# Fitting a nanobody to the helices of FliT

How do you cover a greasy patch of protein without stranding the polar groups around it? This site on FliT, a flagellar chaperone from Enterobacteriaceae, mixes tryptophan, leucine and methionine with hydrogen-bonding and charged side chains, mostly on helices. A binder that pushes water off this surface has to replace the interactions that water provided.

The target sequence: MSQVKTLRALGEALKQAAAEGRWAEVQRVDVRLAKFLASLSAVTPDEPLRQALSAVRDLHQQVRECAQVESDVLAQKMALSRRNREGASAYAGFMDAEDFG

The starting nanobody: QVQLVESGGGLVQAGGSLRLSCAASERINDDYIVGWFRQAPGKEREFVAAIILVGGSTDYADSVKGRFTISRDNNKNTISLQMNSLKPEDTAVYYCAAIRISRASPTNENYPHWGQGTQVTVSS

Folding the sequences together gives this model.
Amino acid sequence: MSQVKTLRALGEALKQAAAEGRWAEVQRVDVRLAKFLASLSAVTPDEPLRQALSAVRDLHQQVRECAQVESDVLAQKMALSRRNREGASAYAGFMDAEDFG
Amino acid sequence: QVQLVESGGGLVQAGGSLRLSCAASERINDDYIVGWFRQAPGKEREFVAAIILVGGSTDYADSVKGRFTISRDNNKNTISLQMNSLKPEDTAVYYCAAIRISRASPTNENYPHWGQGTQVTVSS
Repeated sequence: MSQVKTLRALGEALKQAAAEGRWAEVQRVDVRLAKFLASLSAVTPDEPLRQALSAVRDLHQQVRECAQVESDVLAQKMALSRRNREGASAYAGFMDAEDFG
Repeated sequence: QVQLVESGGGLVQAGGSLRLSCAASERINDDYIVGWFRQAPGKEREFVAAIILVGGSTDYADSVKGRFTISRDNNKNTISLQMNSLKPEDTAVYYCAAIRISRASPTNENYPHWGQGTQVTVSS
């Protein structure tokens, strides 16, 4: 597989995993991408390779932004849920409740 | 199966600092949320802090905001809790816990994976 084909395949895998919320897969692809980019550090890119590098970098940035937004939203929802649960736990202090082990 | 090990606890004077670490037996990937909890003698276990690994978003209990910082050490694949300006009220056994994002929900933070805990004692 050519270097351009490899970059584009990794970019597509990254995009698809992120769109489906498969964040462990996003991380695995990101690790493979980083290793592949390191293997290119001594290569002077021709125009097709330069374009592929630019496209993957832009895609990677978009994926990071999406992950950060979803992370922030989840953190806010969980904090609200904890606050509600703490109120319920105070009331349930008159009833038996299981601890976290 | 993920197993978690806490370290970094100890005895410290009020106003001091400690850094707790949570190490996993296997690599914790971005699918996880990692939280720190604590339990003082005679009290219920309470939430301290959490980090959502994929985006790095954090959340803190009001009692520790501005004093504690949860972070991921990418070089060691560990989750740390930096505890500054410690008070006697922070004395507790501290536990780290992890849950996959797919099992987390706005209404449910039941962490299925827990460490054994590390004691933090803050003397006045």

Every structure and outcome here is a model's prediction, unverified by measurement. Numbering runs sequentially along each chain, with no antibody scheme, and residues belong to the binder unless marked as the target's. Each variant is built from, and compared with, the best design so far.

## CDR3 and the edge of CDR1

What happens to binding in the N29R, S105F variant?

Prediction: It likely drops sharply. N29 in CDR1 rests against target A24, while S105 in CDR3 only grazes target M78. With both enlarged, the model finds no convincing pose. Either side chain might be too bulky.

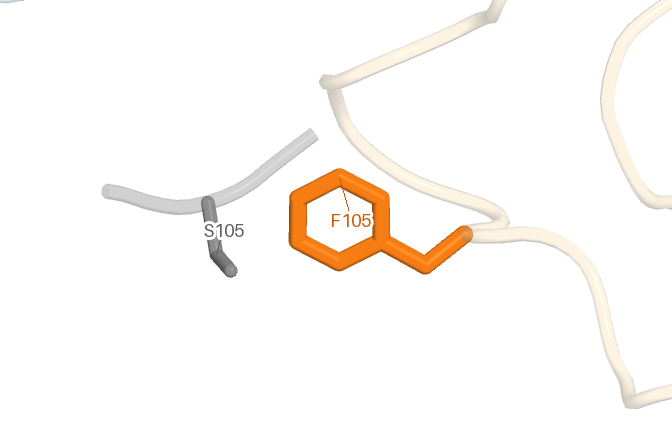
S105F is laid onto the earlier pose, with the old side chain gray, the new one orange and no target residues (blue in close-ups) near enough to draw. These views use one predicted model apiece and draw its polar contacts as dashes; a bond that most other predictions lack is treated as absent in the text.

How is I28R with S105R expected to compare?

Prediction: Binding is likely much impaired. I28 in CDR1 has no lasting target contact, so the old contacts say little about why the pose becomes unreliable. Extra positive charge may be unwelcome near target K77, but the two mutations cannot be separated.

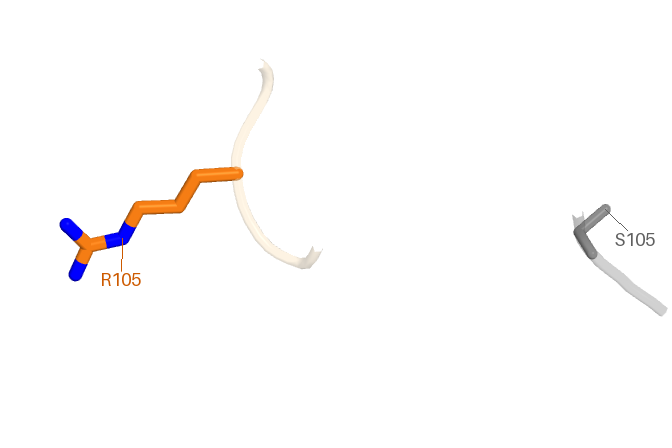
S105R is laid onto the earlier pose, with no target residue near enough to draw.

Does the R103K, S105I variant bind more tightly or more loosely?

Prediction: Much more tightly, and it becomes the best design so far. Position 103 in CDR3 makes no steady contact as either residue, whereas I105 packs against target K77 and M78. The pose shifts, bringing I52 and P106 onto target M78 and I101 onto target L74.

Isoleucine plausibly suits both the methionine and the hydrocarbon stem of the lysine. Still, neither mutation is tested alone, so they share the credit and carry forward together.

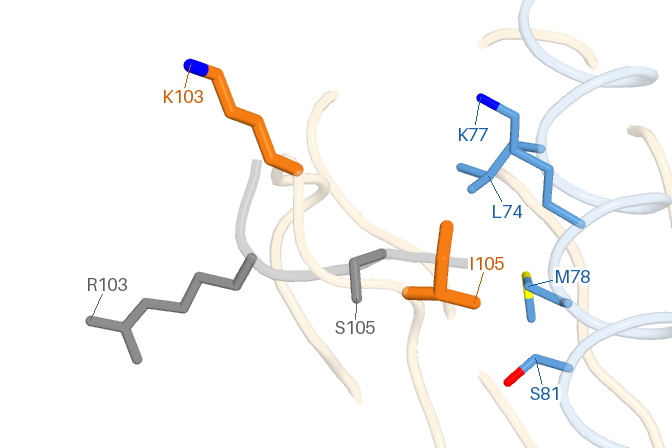
S105I and R103K are shown with target L74, K77, M78 and S81.

## Polar anchors and the rim around M78

What does D59N with N108S do to binding?

Prediction: It likely falls a long way, with no dependable pose. D59 in CDR2 touches target A79 and forms a salt bridge with target R82, while N108 in CDR3 has no steady partner. Asparagine keeps aspartate's shape but lacks its charge, making the lost bridge a reasonable suspect.

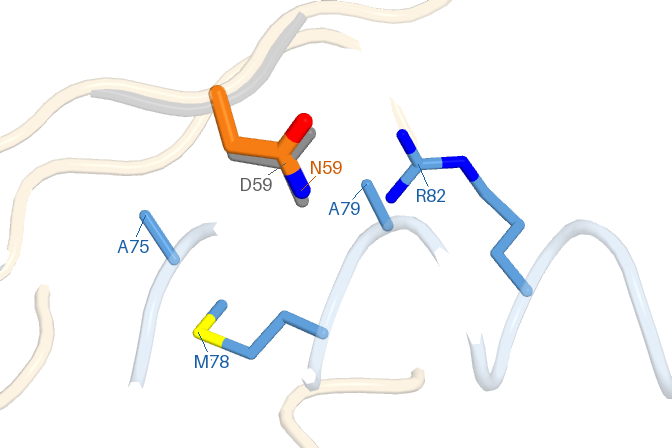
D59N is laid onto the earlier pose beside target A75, M78, A79 and R82.

What is the expected outcome of D31P?

Prediction: Binding is likely far weaker, and the model cannot place the nanobody confidently. D31 in CDR1 hydrogen-bonds to the backbone of target W23 and A24 and packs against the latter. Proline's side chain cannot make such bonds, and its ring may also distort the loop.

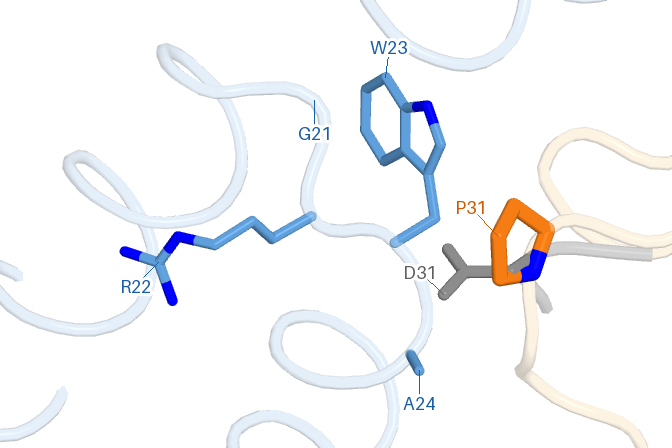
D31P is laid onto the earlier pose beside target G21, R22, W23 and A24.

Is the grip tighter or looser with A50H and N108K?

Prediction: Far looser, with no credible pose. A50 in CDR2 just brushes target M78, where a histidine ring may not fit. N108K also adds positive charge to a loop facing a basic stretch of the target, so either mutation could be responsible.

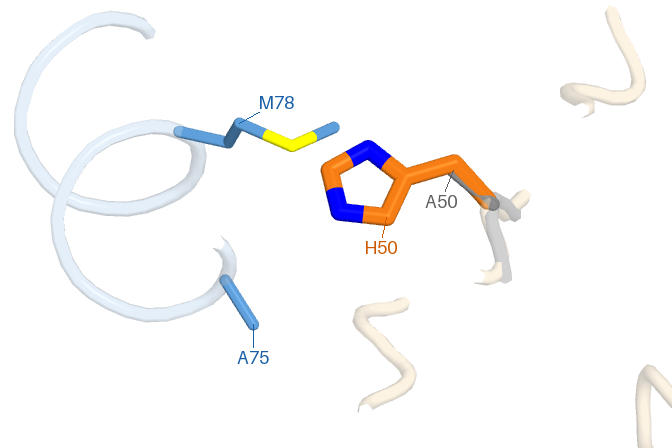
A50H is laid onto the earlier pose beside target A75 and M78.

What happens to binding in the T58D, N108D variant?

Prediction: It likely stays put, and neither mutation is kept. Position 58 in CDR2 skims target A75 before and after, and position 108 still has no steady contact. T107 gains packing against target R85 without evident benefit. The new charges are tolerated, perhaps because they remain in water.

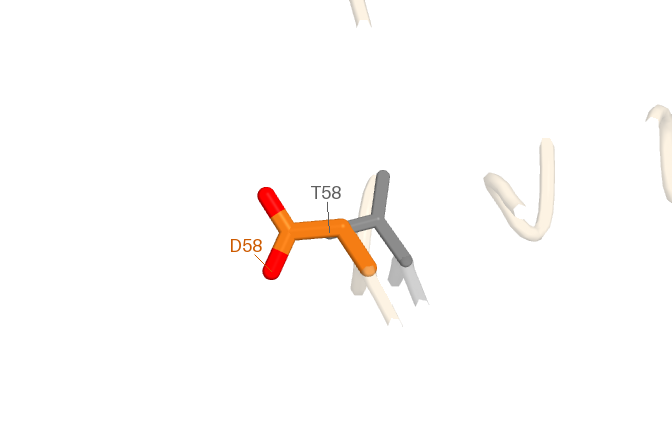
T58D is shown with no target residue near enough to draw.

## CDR2 along the target helix

How should S57N compare with the best design so far?

Prediction: Binding is likely impaired. S57 hydrogen-bonds to target Q68, S71 and D72. Asparagine keeps bonds to target S71 and D72 but loses those to target Q68 and the backbone of target D72. Although V54 gains contacts with target A67 and S71, serine's compact hydroxyl seems the better fit for this polar cluster.

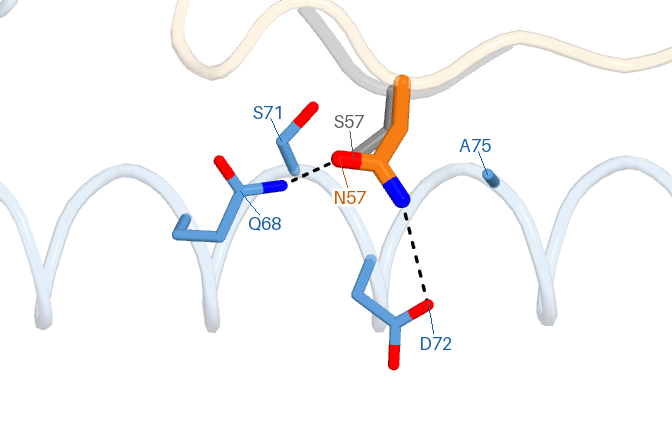
S57N is shown with target Q68, S71, D72 and A75.

Do D30N and I52K tighten or loosen binding?

Prediction: They loosen it greatly, leaving no reliable pose. D30 in CDR1 lies against target W23 and Q27, while I52 in CDR2 nestles among target S71, L74, A75 and M78. Burying lysine's charge in that mostly nonpolar patch would be costly, though neutralizing D30 may contribute too.

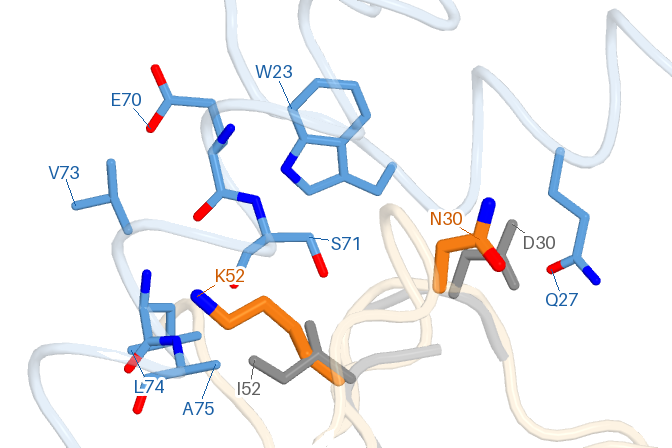
I52K and D30N are laid onto the earlier pose near target W23, Q27, S71, L74 and A75.

Where does binding go with S57R and D59S?

Prediction: Likely steeply down, and the model settles on no pose. Arginine might seem a match for target D72, but it is far larger than the serine whose hydrogen bonds it would have to replace. Meanwhile, D59S gives up the salt bridge to target R82. Either could be enough.

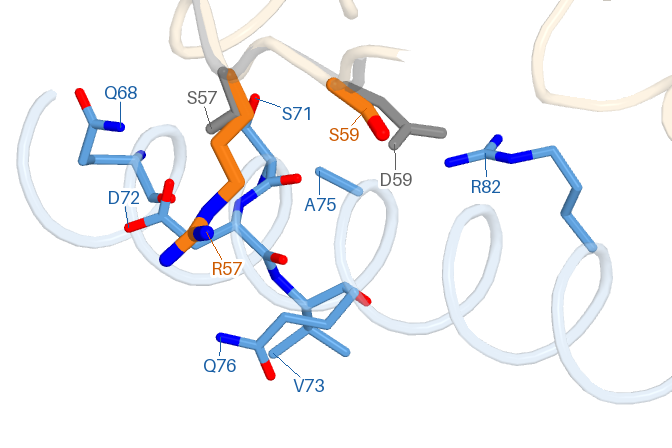
S57R and D59S are laid onto the earlier pose near target Q68, S71, D72 and R82.

What should we expect from V54I?

Prediction: Binding is likely comparable, so valine stays. V54 packs against target W23, and isoleucine keeps that contact while also reaching target E70 and S71. There is apparently room for another carbon, but little reward for placing it against polar neighbors.

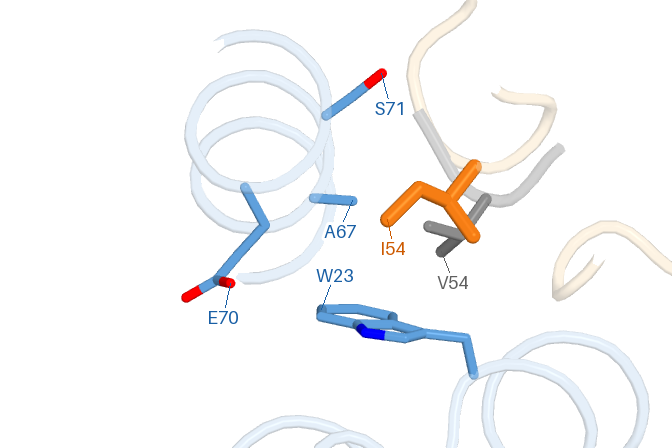
V54I is shown with target W23, A67, E70 and S71.

## Around W23 and the CDR2 turn

Does the D30E variant bind more tightly or more loosely?

Prediction: More tightly, and it becomes the best design so far. Like aspartate, E30 packs against target W23 and Q27, although the backbone hydrogen bond to target Q27 disappears. The contacts do not explain the gain. Perhaps the longer side chain lies more comfortably here while keeping its negative charge.

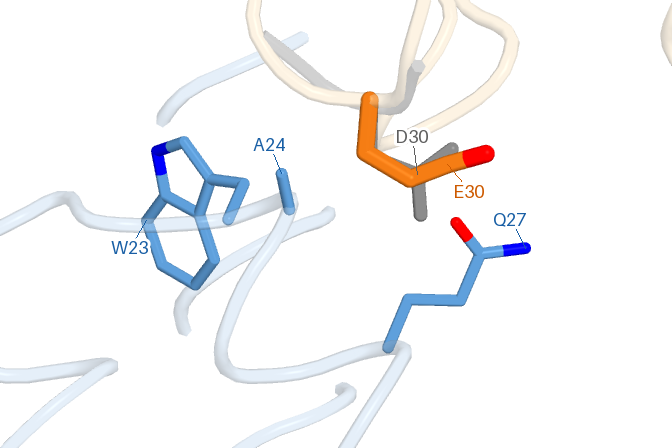
D30E is shown with target W23, A24 and Q27.

What happens to binding with G55S?

Prediction: It likely plummets, and the pose becomes uncertain. G55 in CDR2 uses its backbone to hydrogen-bond with target Q68. Glycine can adopt angles that other residues resist, so even serine may bend the turn or crowd the helix.

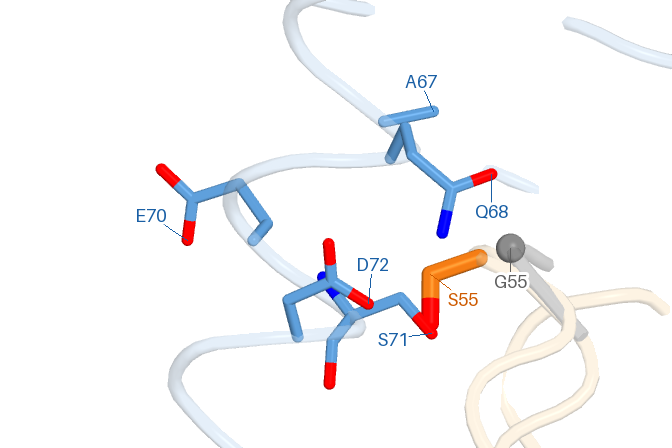
G55S is laid onto the earlier pose beside target A67, Q68, E70, S71 and D72.

How is the D31E, S57N variant expected to fare?

Prediction: Binding is likely impaired. E31 preserves the hydrogen bonds to the backbone of target W23 and A24, and adds packing on target W23. N57 again loses its bond to target Q68, and so does G55, while V54 gains one to target S71. S57N was already unfavorable alone, so it may account for the decline.

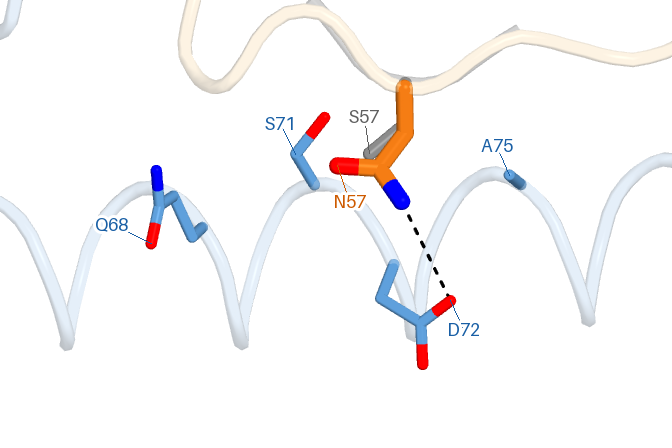
S57N is shown with target Q68, S71, D72 and A75.

Is binding tighter or looser with D31V?

Prediction: Much looser, with no trustworthy pose. Valine might pack against target A24, but its side chain cannot hydrogen-bond to the target backbone. Proline also disrupts the modelled complex while glutamate preserves it, which suggests that position 31 needs a hydrogen-bond acceptor.

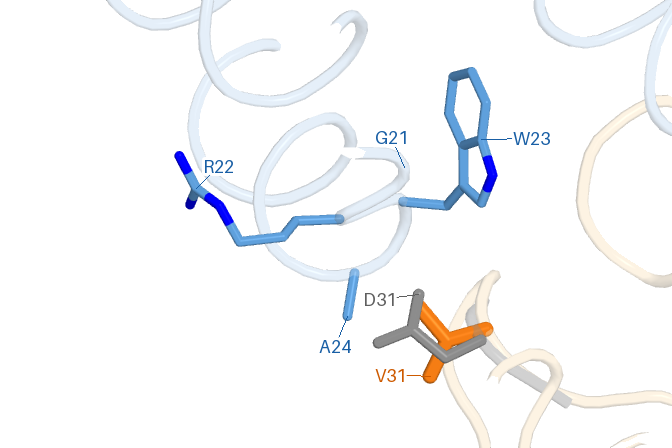
D31V is laid onto the earlier pose beside target G21, R22, W23 and A24.

What does E30R do to binding?

Prediction: It likely weakens drastically. E30 lies on target W23 and Q27, and although arginine often stacks well on tryptophan, no confident pose emerges. Both acidic residues work here in the model, so reversed charge or added bulk is the probable obstacle.

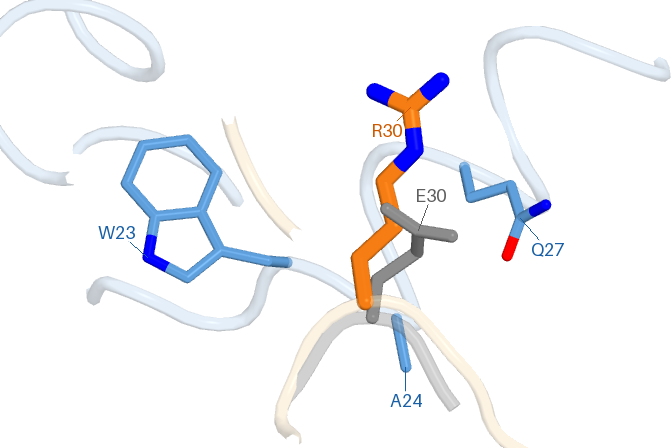
E30R is laid onto the earlier pose beside target W23, A24 and Q27.

## The margins of the three loops

What is the outlook for G56Y with D59S?

Prediction: Binding is likely severely impaired, without a stable placement. G56 makes only glancing contact with target S71, and tyrosine may strain this CDR2 turn. D59S again removes the bridge to target R82. Every variant lacking D59 fares badly, though each carries a second mutation.

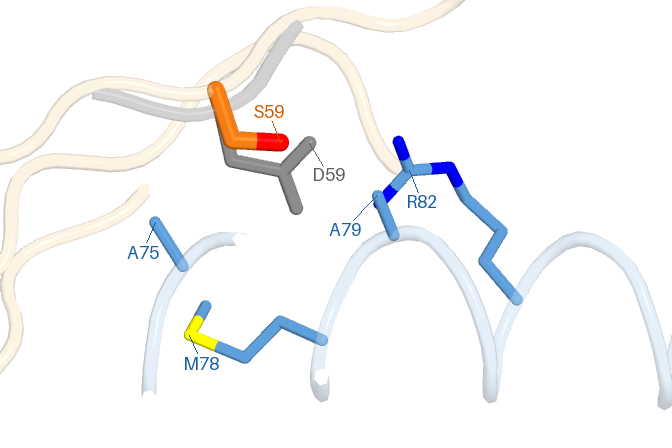
D59S is laid onto the earlier pose beside target A75, M78, A79 and R82.

Does Y111I make for tighter or looser binding?

Prediction: Far looser, and the model loses confidence in the pose. Y111 in CDR3 scarcely reaches target M78, so its target contacts cannot explain the drop. The ring may instead support the shape of its own loop.

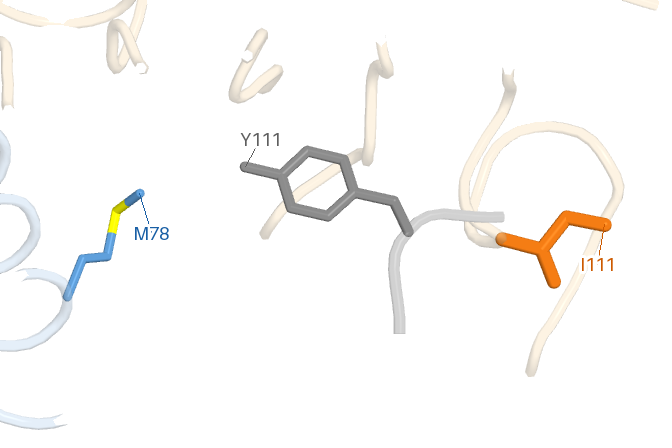
Y111I is laid onto the earlier pose beside target M78.

What happens to binding in the N29D, V54I variant?

Prediction: It likely goes down. I54 still packs on target W23, but D29 leaves target A24 and only brushes target Q27. E30 gains a backbone bond to target Q27 yet slips off target W23, and D31 loses its hydrogen bonds to the target backbone.

V54I alone was neutral in an earlier background, which points toward N29D. Placing another acid beside E30 and D31 may push the loop out of position.

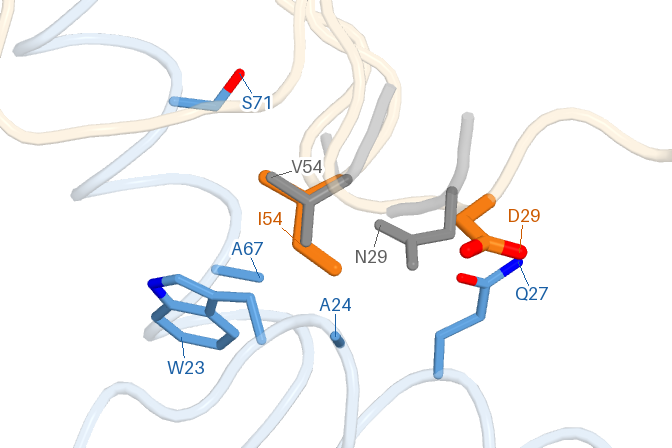
V54I and N29D are shown with target W23, A24, Q27, A67 and S71.

## What this surface asks for

The best design overall carries D30E, R103K and S105I. It has a confidently modelled interface and is predicted to bind far better than the starting nanobody.

Its sequence: QVQLVESGGGLVQAGGSLRLSCAASERINEDYIVGWFRQAPGKEREFVAAIILVGGSTDYADSVKGRFTISRDNNKNTISLQMNSLKPEDTAVYYCAAIRISKAIPTNENYPHWGQGTQVTVSS

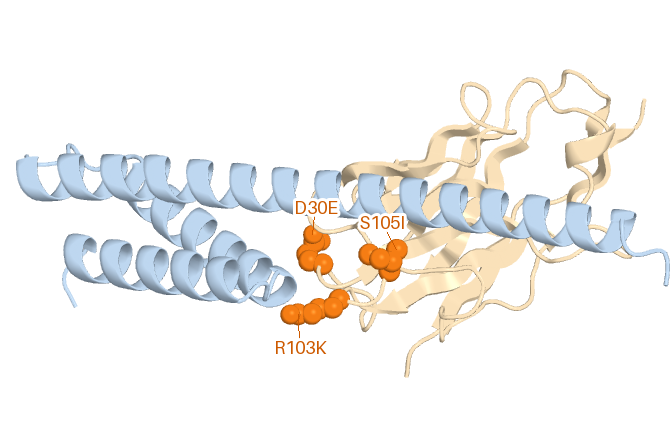
The final complex shows the target in pale blue and the binder in pale orange, with side chains that differ from the start as orange spheres.

The predictions favor a nonpolar center held between polar anchors. I33, I52, I101, I105 and P106 cover the patch formed by target L74 and M78, with I105 introduced alongside K103. Near target W23, they favor neutral N29, glutamate at 30, an acceptor such as aspartate at 31, and valine or isoleucine at 54.

Along the target helix, they favor glycine at 55 and serine at 57 for the hydrogen bonds around target Q68, S71 and D72. They also appear to favor an acid at 59 facing target R82, which F47 and the backbone of Y60 contact too.

The clearest things to avoid, on these predictions, are proline or valine at 31, arginine at 30, a side chain at 55 and the loss of Y111's ring. Bulky or positive replacements at 50, 52, 56, 57 and 105 also look risky, though that evidence comes from paired mutations.